# Designing a minibinder against an archease domain-containing protein

The target is an archease domain-containing protein from Desulfomonile tiedjei.

Target sequence: MMTKDTDRGWSFLEHTADIRMEIRGGNLAELFQNAALGLMDTLFSGCPIAREKNILLEIEELTVEELLVTWLREILYRYQTEGLALADLNVLEISQNKVTGNLVWGSPPENCLPEAEIKGVTYHGLSVQEHESGYLAHIVFDI

Starting binder: MSAEKEAAEAALREGNEAFDELFSLFFEVIHRMSKGEAARIYEELKRANREWNIFKHEVKAALAQ

This is the structural model for those sequences.
């Protein structure tokens, strides 16, 4: 018979939870720049990434929410396939339906291991809201 | 609103979840592919996802009439 939490014959184990990120920007370009850097920070918090390679990325989508998801999926894809991490970026052109960015990639230091494995960028809880003072977005990473 | 509209919106959400799962599976197994295979599959998955997004937009517009 259960009378107190400490007397139970069971317990709940801590489970890995998805990562929910809140992103802010004074304009849409800053929002997308901060989203990309936030994704990389979940992988390599506090790691200096060398500046070795520039890649131009152009994306078009029907909504800004879909644009944000595709933007982050492209970055995750290149991280997974190139063995490189994003060091920095500049958004060169942006609208509700298009983003062009120059992405700067490099090798993480040997002593800097990824803090998490991200399996996906999801539509779950996805929002991009415009306010008088800028943009606010929420996005969930699957781990 | 109507039961039809609620059912349609739920189905659209389920479609989003299915693509989230497809991308998660792809990223989970990407290291088992050559770069050429990964690129081909990724492009196909992106194309399918874009067609899904177009369909969602068309259905939402129709439901708003």
């Amino acid at each position: 018979m259960m009378t107190k939490d400490t007397d139970r014959g069971w317990s709940f184990l801590e489970h890995t939870a998805d990562i929910r990120m809140e992103i802010r920007g004074g304009n849409l370009a800053e929002l997308f720049q901060n989203a990309a850097l936030g994704l990389m920070d979940t992988l390599f918090s506090g790691c200096p990434i060398a500046r070795e390679k520039n890649i131009l990325l152009e994306i078009e989508e029907l909504t800004v929410e879909e644009l944000l998801v595709t933007w982050l999926r492209e970055i995750l894809y290149r991280y997974q396939t190139e063995g490189l991490a994003l060091a920095d970026l500049n958004v060169l052109e942006i609208s509700q339906n298009k983003v062009t960015g120059n992405l700067v990639w490099g090798s993480p230091p040997e002593n800097c291991l990824p803090e998490a494995e991200i399996k996906g960028v999801t539509y779950h809880g996805l929002s991009v809201q415009e306010h008088e003072s800028g943009y606010l977005a929420h996005i969930v990473f699957d781990i | 609103m109507s039961a039809e509209k609620e059912a349609a919106e739920a189905a659209l959400r389920e479609g989003n979840e299915a693509f989230d799962e497809l991308f998660s599976l792809f990223f989970e197994v990407i290291h088992r592919m050559s770069k050429g295979e990964a690129a081909r599959i990724y492009e196909e998955l992106k194309r399918a996802n874009r067609e899904w997004n177009i369909f969602k937009h068309e259905v939402k517009a129709a439901l708003a009439q």

All structures and shifts in binding described here come from computation, not measurement.

## Step 1: Asp20→Ala, Phe23→Lys

What do these two changes in the binder's first helix do? They are predicted to impair binding severely. In the starting design, Asp20 forms a salt bridge with target Arg73 and hydrogen-bonds to the backbone of target Tyr123, while Phe23 rests against that arginine. The variant cannot be placed reliably, perhaps because it trades attraction to the arginine for repulsion. The starting design remains the incumbent, the best so far.

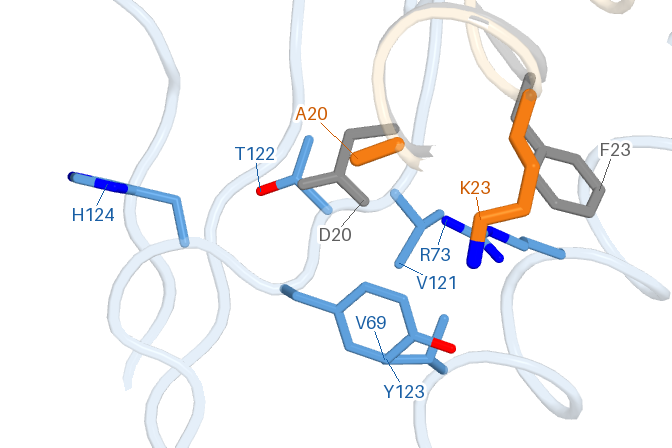
Asp20→Ala and Phe23→Lys are overlaid on the earlier pose near target Arg73 and Tyr123, with old side chains gray, new ones orange and target residues blue. Only one of the repeated predictions is pictured each time, with dashes for its possible hydrogen bonds; a bond that most other predictions lack is treated as absent in the text.

## Step 2: Glu28→Thr, Tyr42→Phe

How does trimming one side chain in each helix play out? The pair is predicted to improve binding and is carried forward. Thr28 only grazes target Lys119, which Glu28 lay against. Phe42 gives up tyrosine's hydrogen bonds to target Arg73 and Glu74 but nestles against both and Tyr77. The ring may matter more than its hydroxyl, though neither change can be credited alone.

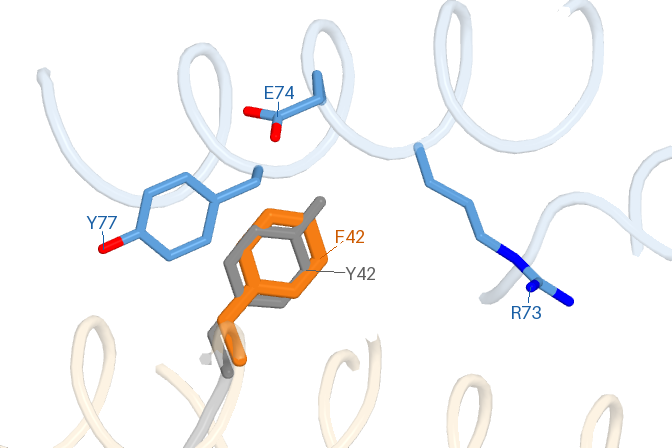
Tyr42→Phe is shown beside target Arg73, Glu74 and Tyr77.

## Step 3: Asp20→Ala, Phe26→Met, Phe42→Met, Lys46→Arg

What follows from two changes in each helix? The set is predicted to impair binding greatly, so the incumbent stays. Ala20 cannot pair with target Arg73, flexible methionines replace two rings bordering target Tyr77, and Arg46 replaces the lysine paired with target Glu74. No dependable pose emerges, and the effects cannot be separated.

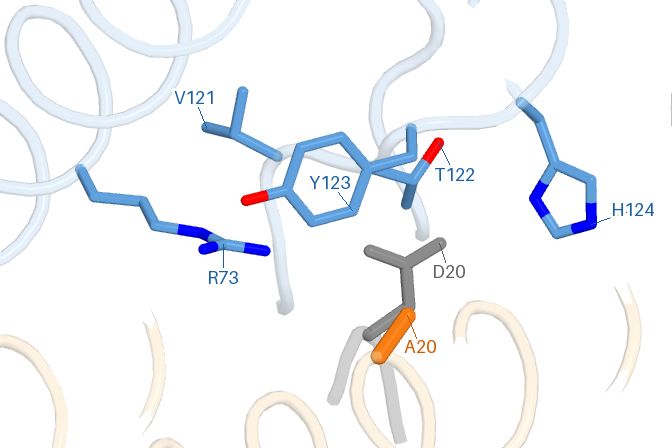
Asp20→Ala is overlaid on the earlier pose near target Arg73, Thr122 and Tyr123.

## Step 4: Phe23→Pro, Arg50→Val

How do proline in the first helix and valine in the second fare? They are predicted to impair binding sharply and are dropped. Phe23 lay against target Arg73, and Arg50 bonded to target Glu60 and Glu61. The variant's placement is uncertain, but proline probably distorts the helix, and valine cannot form a salt bridge.

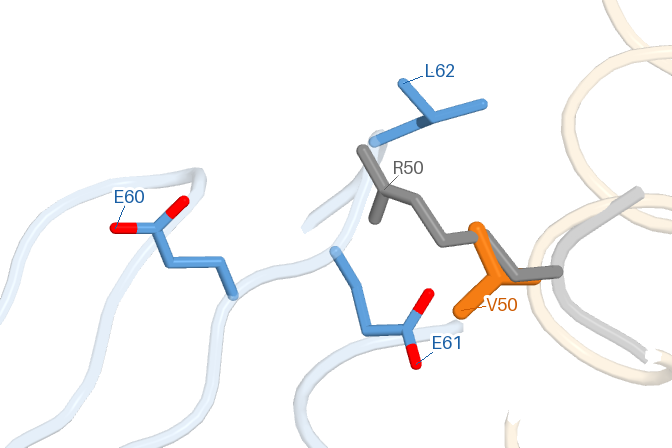
Arg50→Val is overlaid on the earlier pose by target Glu60, Glu61 and Leu62.

## Step 5: Arg50→Lys

Does it matter which basic residue occupies this second-helix position? Predicted binding is about the same, and the incumbent keeps arginine. Lys50 retains the hydrogen bond to the backbone of target Glu60 but loses the salt bridge to target Glu61, suggesting that this bridge adds little by itself.

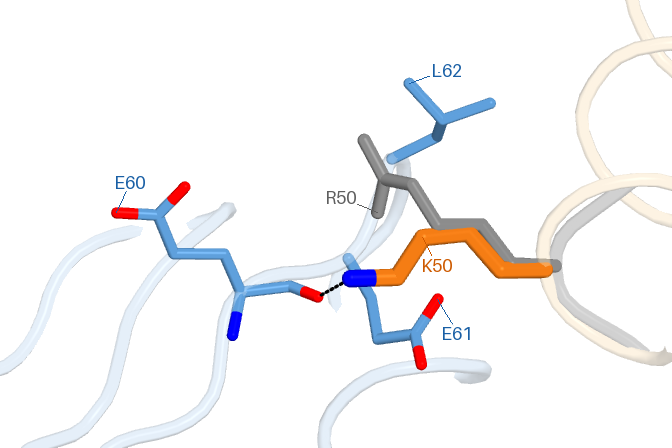
Arg50→Lys is shown with target Glu60, Glu61 and Leu62.

## Step 6: Glu17→Arg, Asp20→Met, Phe27→Leu, His31→Leu

What happens with four changes along the first helix? They are predicted to impair binding heavily and are discarded. Position 17 has no lasting contact before or after. Asp20 held target Arg73, Phe27 covered target Leu76, Tyr77 and Lys119, and His31 hydrogen-bonded to target Gln80. The binder now lands elsewhere, with Met20 along target Arg51 to Asn54 and both leucines at target Leu92, suggesting a lost fit to the original site.

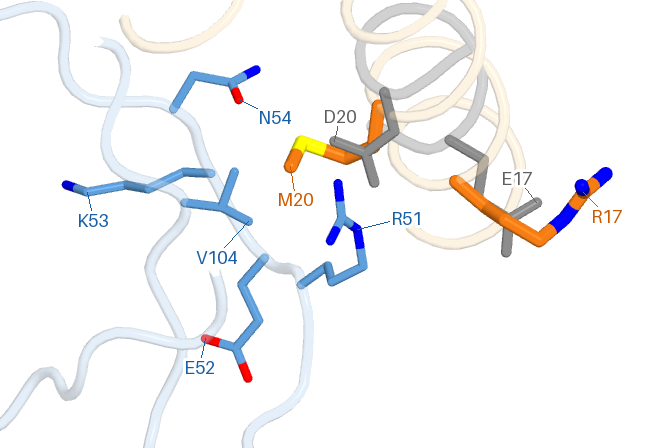
Asp20→Met and Glu17→Arg appear near target Arg51 to Asn54, with the old binder overlaid on the new pose.

## Step 7: Lys35→Glu, Phe42→Leu, Asn53→Arg, Ile54→Leu

And four along the second helix? These are predicted to impair binding severely, leaving the incumbent in place. Lys35 was peripheral, but Phe42 sat against target Arg73, Glu74 and Tyr77, Asn53 hydrogen-bonded to target Tyr123, and Ile54 met target Leu62. Losing the ring or adding a bulky arginine could spoil the fit, though there is no reliable pose to consult.

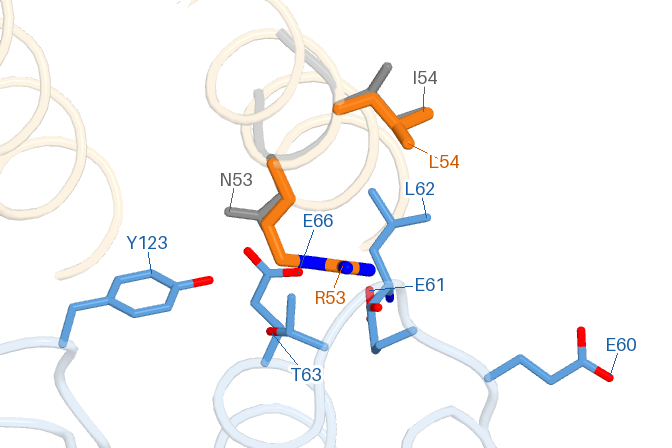
Asn53→Arg and Ile54→Leu are overlaid on the earlier pose near target Leu62, Glu66 and Tyr123.

## Step 8: Glu17→Asn, Phe27→Gln, Asn53→Val, Ile54→Gln

What comes of redistributing polar groups across both helices? This is predicted to impair binding and is not kept. Gln27 loses phenylalanine's contact with target Tyr77, Val53 cannot hydrogen-bond to target Tyr123, and Gln54 loosens the contact with target Leu62. Asn17 merely brushes target His124, while binder Arg50 and His57 lose hydrogen bonds. Several losses may add up.

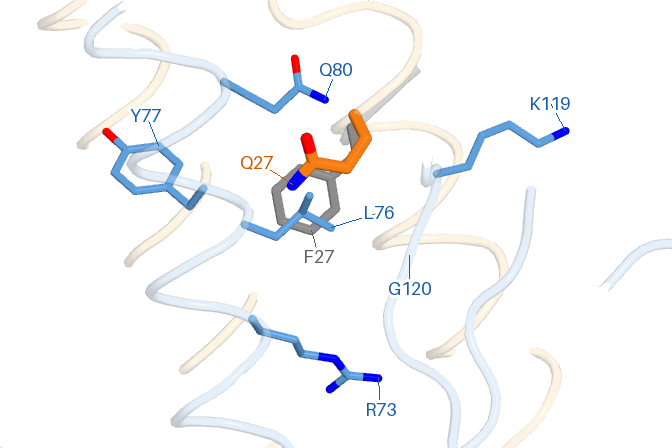
Phe27→Gln is shown among target Leu76, Tyr77 and Lys119.

## Step 9: Asn49→Gln

Does one extra methylene in the second helix make a difference? It is predicted to improve binding, and Gln49 joins the incumbent. Asn49 hydrogen-bonded to target Arg73 and Tyr123. Glutamine keeps only the bond to the arginine, while still lying against the tyrosine. Its longer reach may give better geometry, but the contacts alone do not explain the gain.

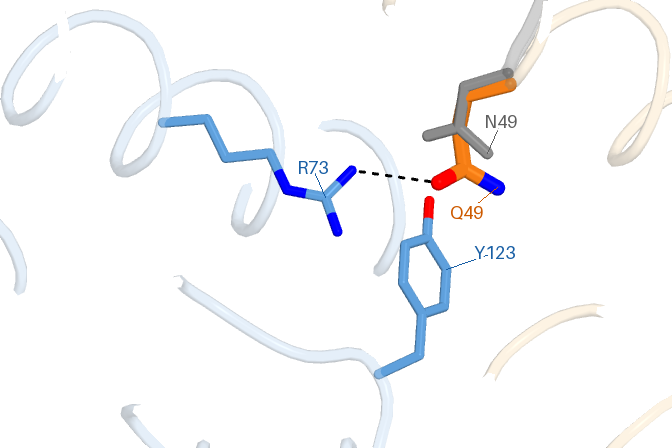
Asn49→Gln is shown with target Arg73 and Tyr123.

## Step 10: Ala18→Ile, Ile54→Lys

What about added bulk in the first helix and charge in the second? Predicted binding hardly moves, so the incumbent stands. Neither residue at position 18 steadily touches the target, and Lys54 only skims target Leu62, where isoleucine fitted closely. That hydrophobic contact seems to have some latitude.

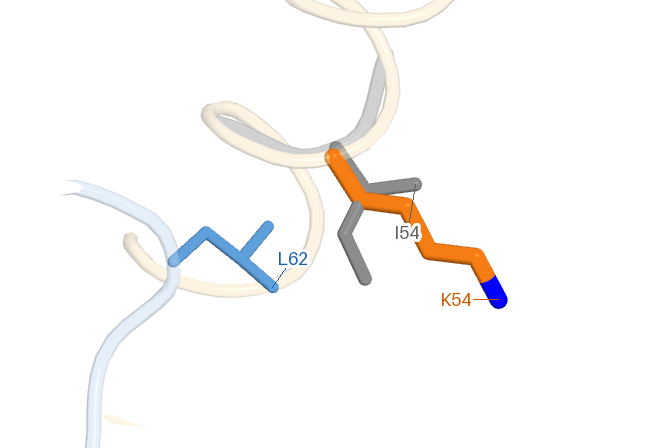
Ile54→Lys is shown beside target Leu62.

## Step 11: Asn16→Arg, Phe23→Leu, Ala38→Gln, Arg50→Ser

How does the binder take these changes to both helices? They are predicted to impair binding greatly and are left behind. Asn16 leaned on target Tyr123 and Phe23 on target Arg73, Ala38 grazed target Tyr77, and Arg50 paired with target Glu61. Arg16 might repel target Arg73, but without a trustworthy pose the cause stays open.

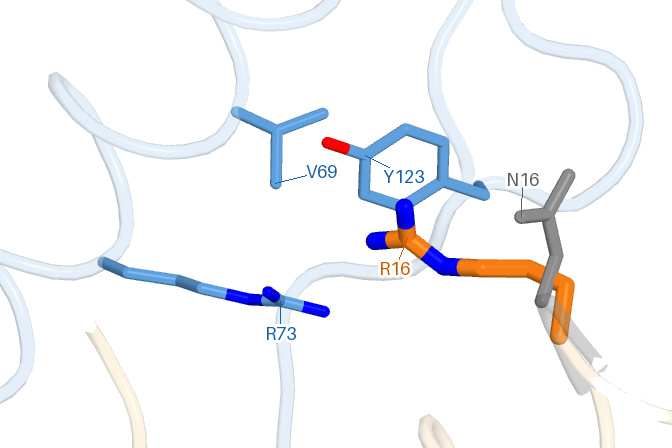
Asn16→Arg is overlaid on the earlier pose near target Val69, Arg73 and Tyr123.

## Step 12: Ser24→Arg

What does a long, basic side chain do at this first-helix position? It leaves predicted binding essentially unchanged, and the incumbent keeps serine. Ser24 hydrogen-bonds to target Asp142, whereas Arg24 rests against it without a salt bridge and approaches target Lys119. Repulsion from that lysine may offset any benefit.

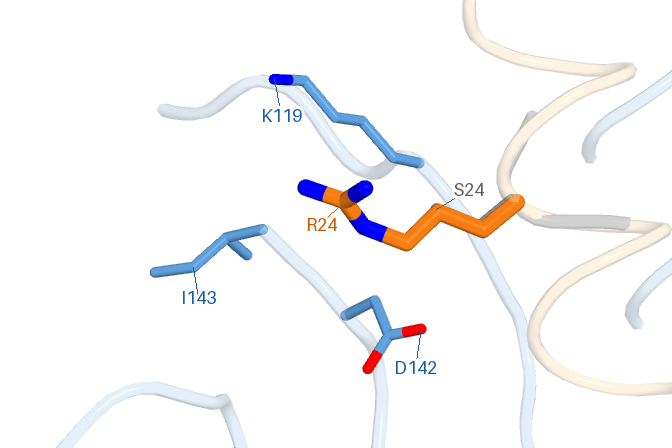
Ser24→Arg is shown with target Lys119, Asp142 and Ile143.

## Step 13: Asp20→Val

What if this first-helix acid alone turns hydrophobic? The change is predicted to impair binding severely and is rejected. Val20 still touches target Thr122 but loses the salt bridge to target Arg73 and the hydrogen bond to the backbone of target Tyr123. Binder Ser24 also releases target Asp142. The carboxylate appears to be an anchor, which may help explain steps 1, 3 and 6.

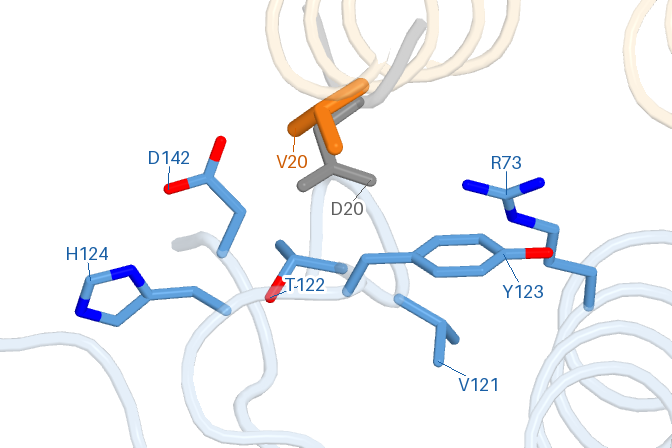
Asp20→Val is shown near target Arg73, Thr122, Tyr123 and Asp142.

## Step 14: Glu21→Gly, Ser24→Arg, Lys56→Arg, Glu58→Lys

Where does shifting both helices toward positive charge lead? Together these changes are predicted to improve binding, giving a new incumbent. Arg24 replaces serine's hydrogen bond to target Asp142 with a salt bridge, and Arg56 forms another with target Glu66, which lysine scarcely reached. Positions 21 and 58 have no steady contact either way. The bridges plausibly help, but Arg24 alone was neutral, so the gain belongs to the set.

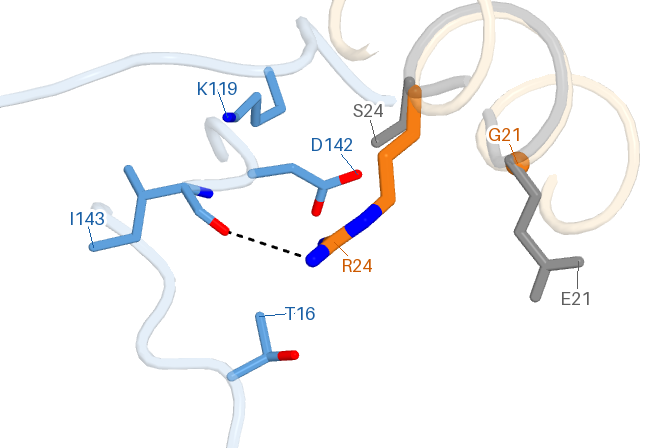
Ser24→Arg and Glu21→Gly are shown with target Lys119 and Asp142.

## Step 15: Glu17→Leu

What results from exchanging this first-helix glutamate for leucine? The exchange is predicted to impair binding, so Glu17 stays. Neither side chain steadily touches the target, and binder Arg24 even gains contact with target Lys119. The contacts leave this outcome unexplained.

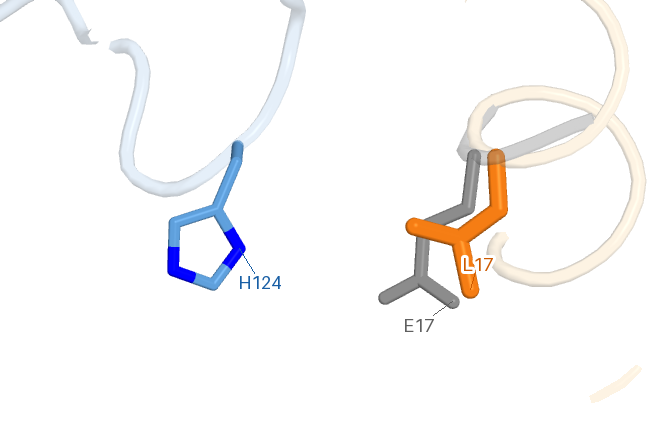
Glu17→Leu is shown with target His124.

## Step 16: Phe23→Ile, Ala38→Val, Arg50→Glu, Ile54→Ala

How does a second-helix charge reversal fare alongside three nonpolar swaps? The combination is predicted to impair binding markedly, falling far behind the incumbent. Glu50 faces target Glu61 with like charge instead of a salt bridge, and Ala54 hardly reaches target Leu62. Positions 23 and 38 keep similar contacts, but binder Ile30 and Ala39 lose theirs with target Tyr77. Repulsion and looser packing may both contribute.

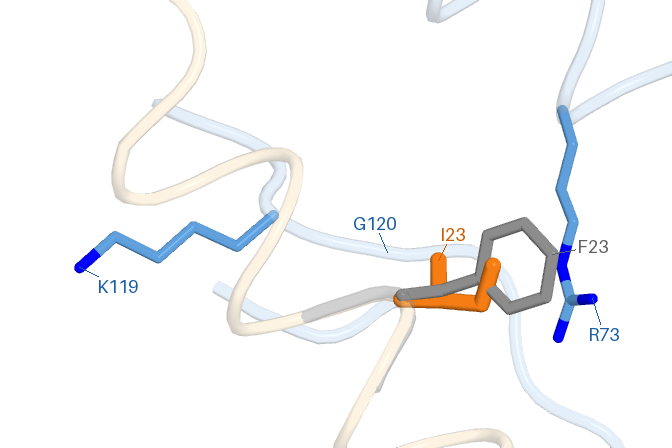
Phe23→Ile is shown near target Arg73, Lys119 and Gly120.

## The resulting design

The best design comes from step 14 and carries Glu21→Gly, Ser24→Arg, Glu28→Thr, Tyr42→Phe, Asn49→Gln, Lys56→Arg and Glu58→Lys. It is predicted to bind far better than the start, with a confidently modelled interface.

Final binder: MSAEKEAAEAALREGNEAFDGLFRLFFTVIHRMSKGEAARIFEELKRAQREWNIFRHKVKAALAQ

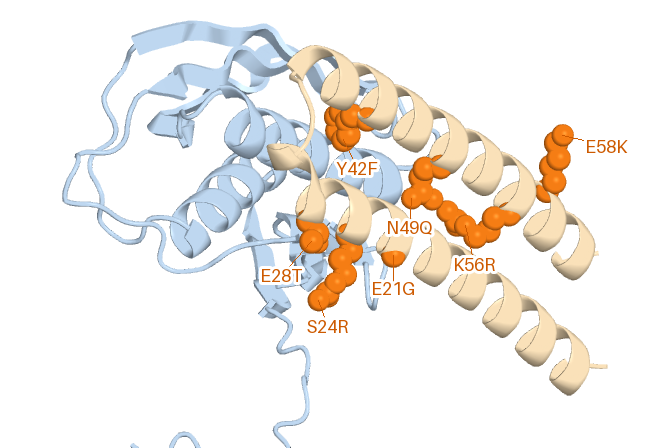
The final complex shows the target in pale blue and the binder in pale orange, with side chains that differ from the start as orange spheres.

## What this target wants

Most clearly, the predictions favor aspartate at binder position 20, linking target Arg73 to the backbone of target Tyr123. Every variant lacking it fares far worse. Glutamine at binder position 49 meets the same two residues and is preferred to asparagine.

They also favor keeping binder Phe23, Phe26, Phe27, Ile30 and Phe42 as a hydrophobic face along the target helix bearing Arg73 and Tyr77, although this rests on contacts and combined changes. Around it, binder Arg24, Lys46, Arg50 and Arg56 match target Asp142, Glu74, Glu61 and Glu66 respectively, and binder Asn53 hydrogen-bonds to target Tyr123. Lysine appears tolerated at binder positions 50 and 54.

The predictions argue against leucine at binder position 17 and, less directly, against removing the aromatic rings, putting proline within the first helix or placing an acid opposite target Glu61.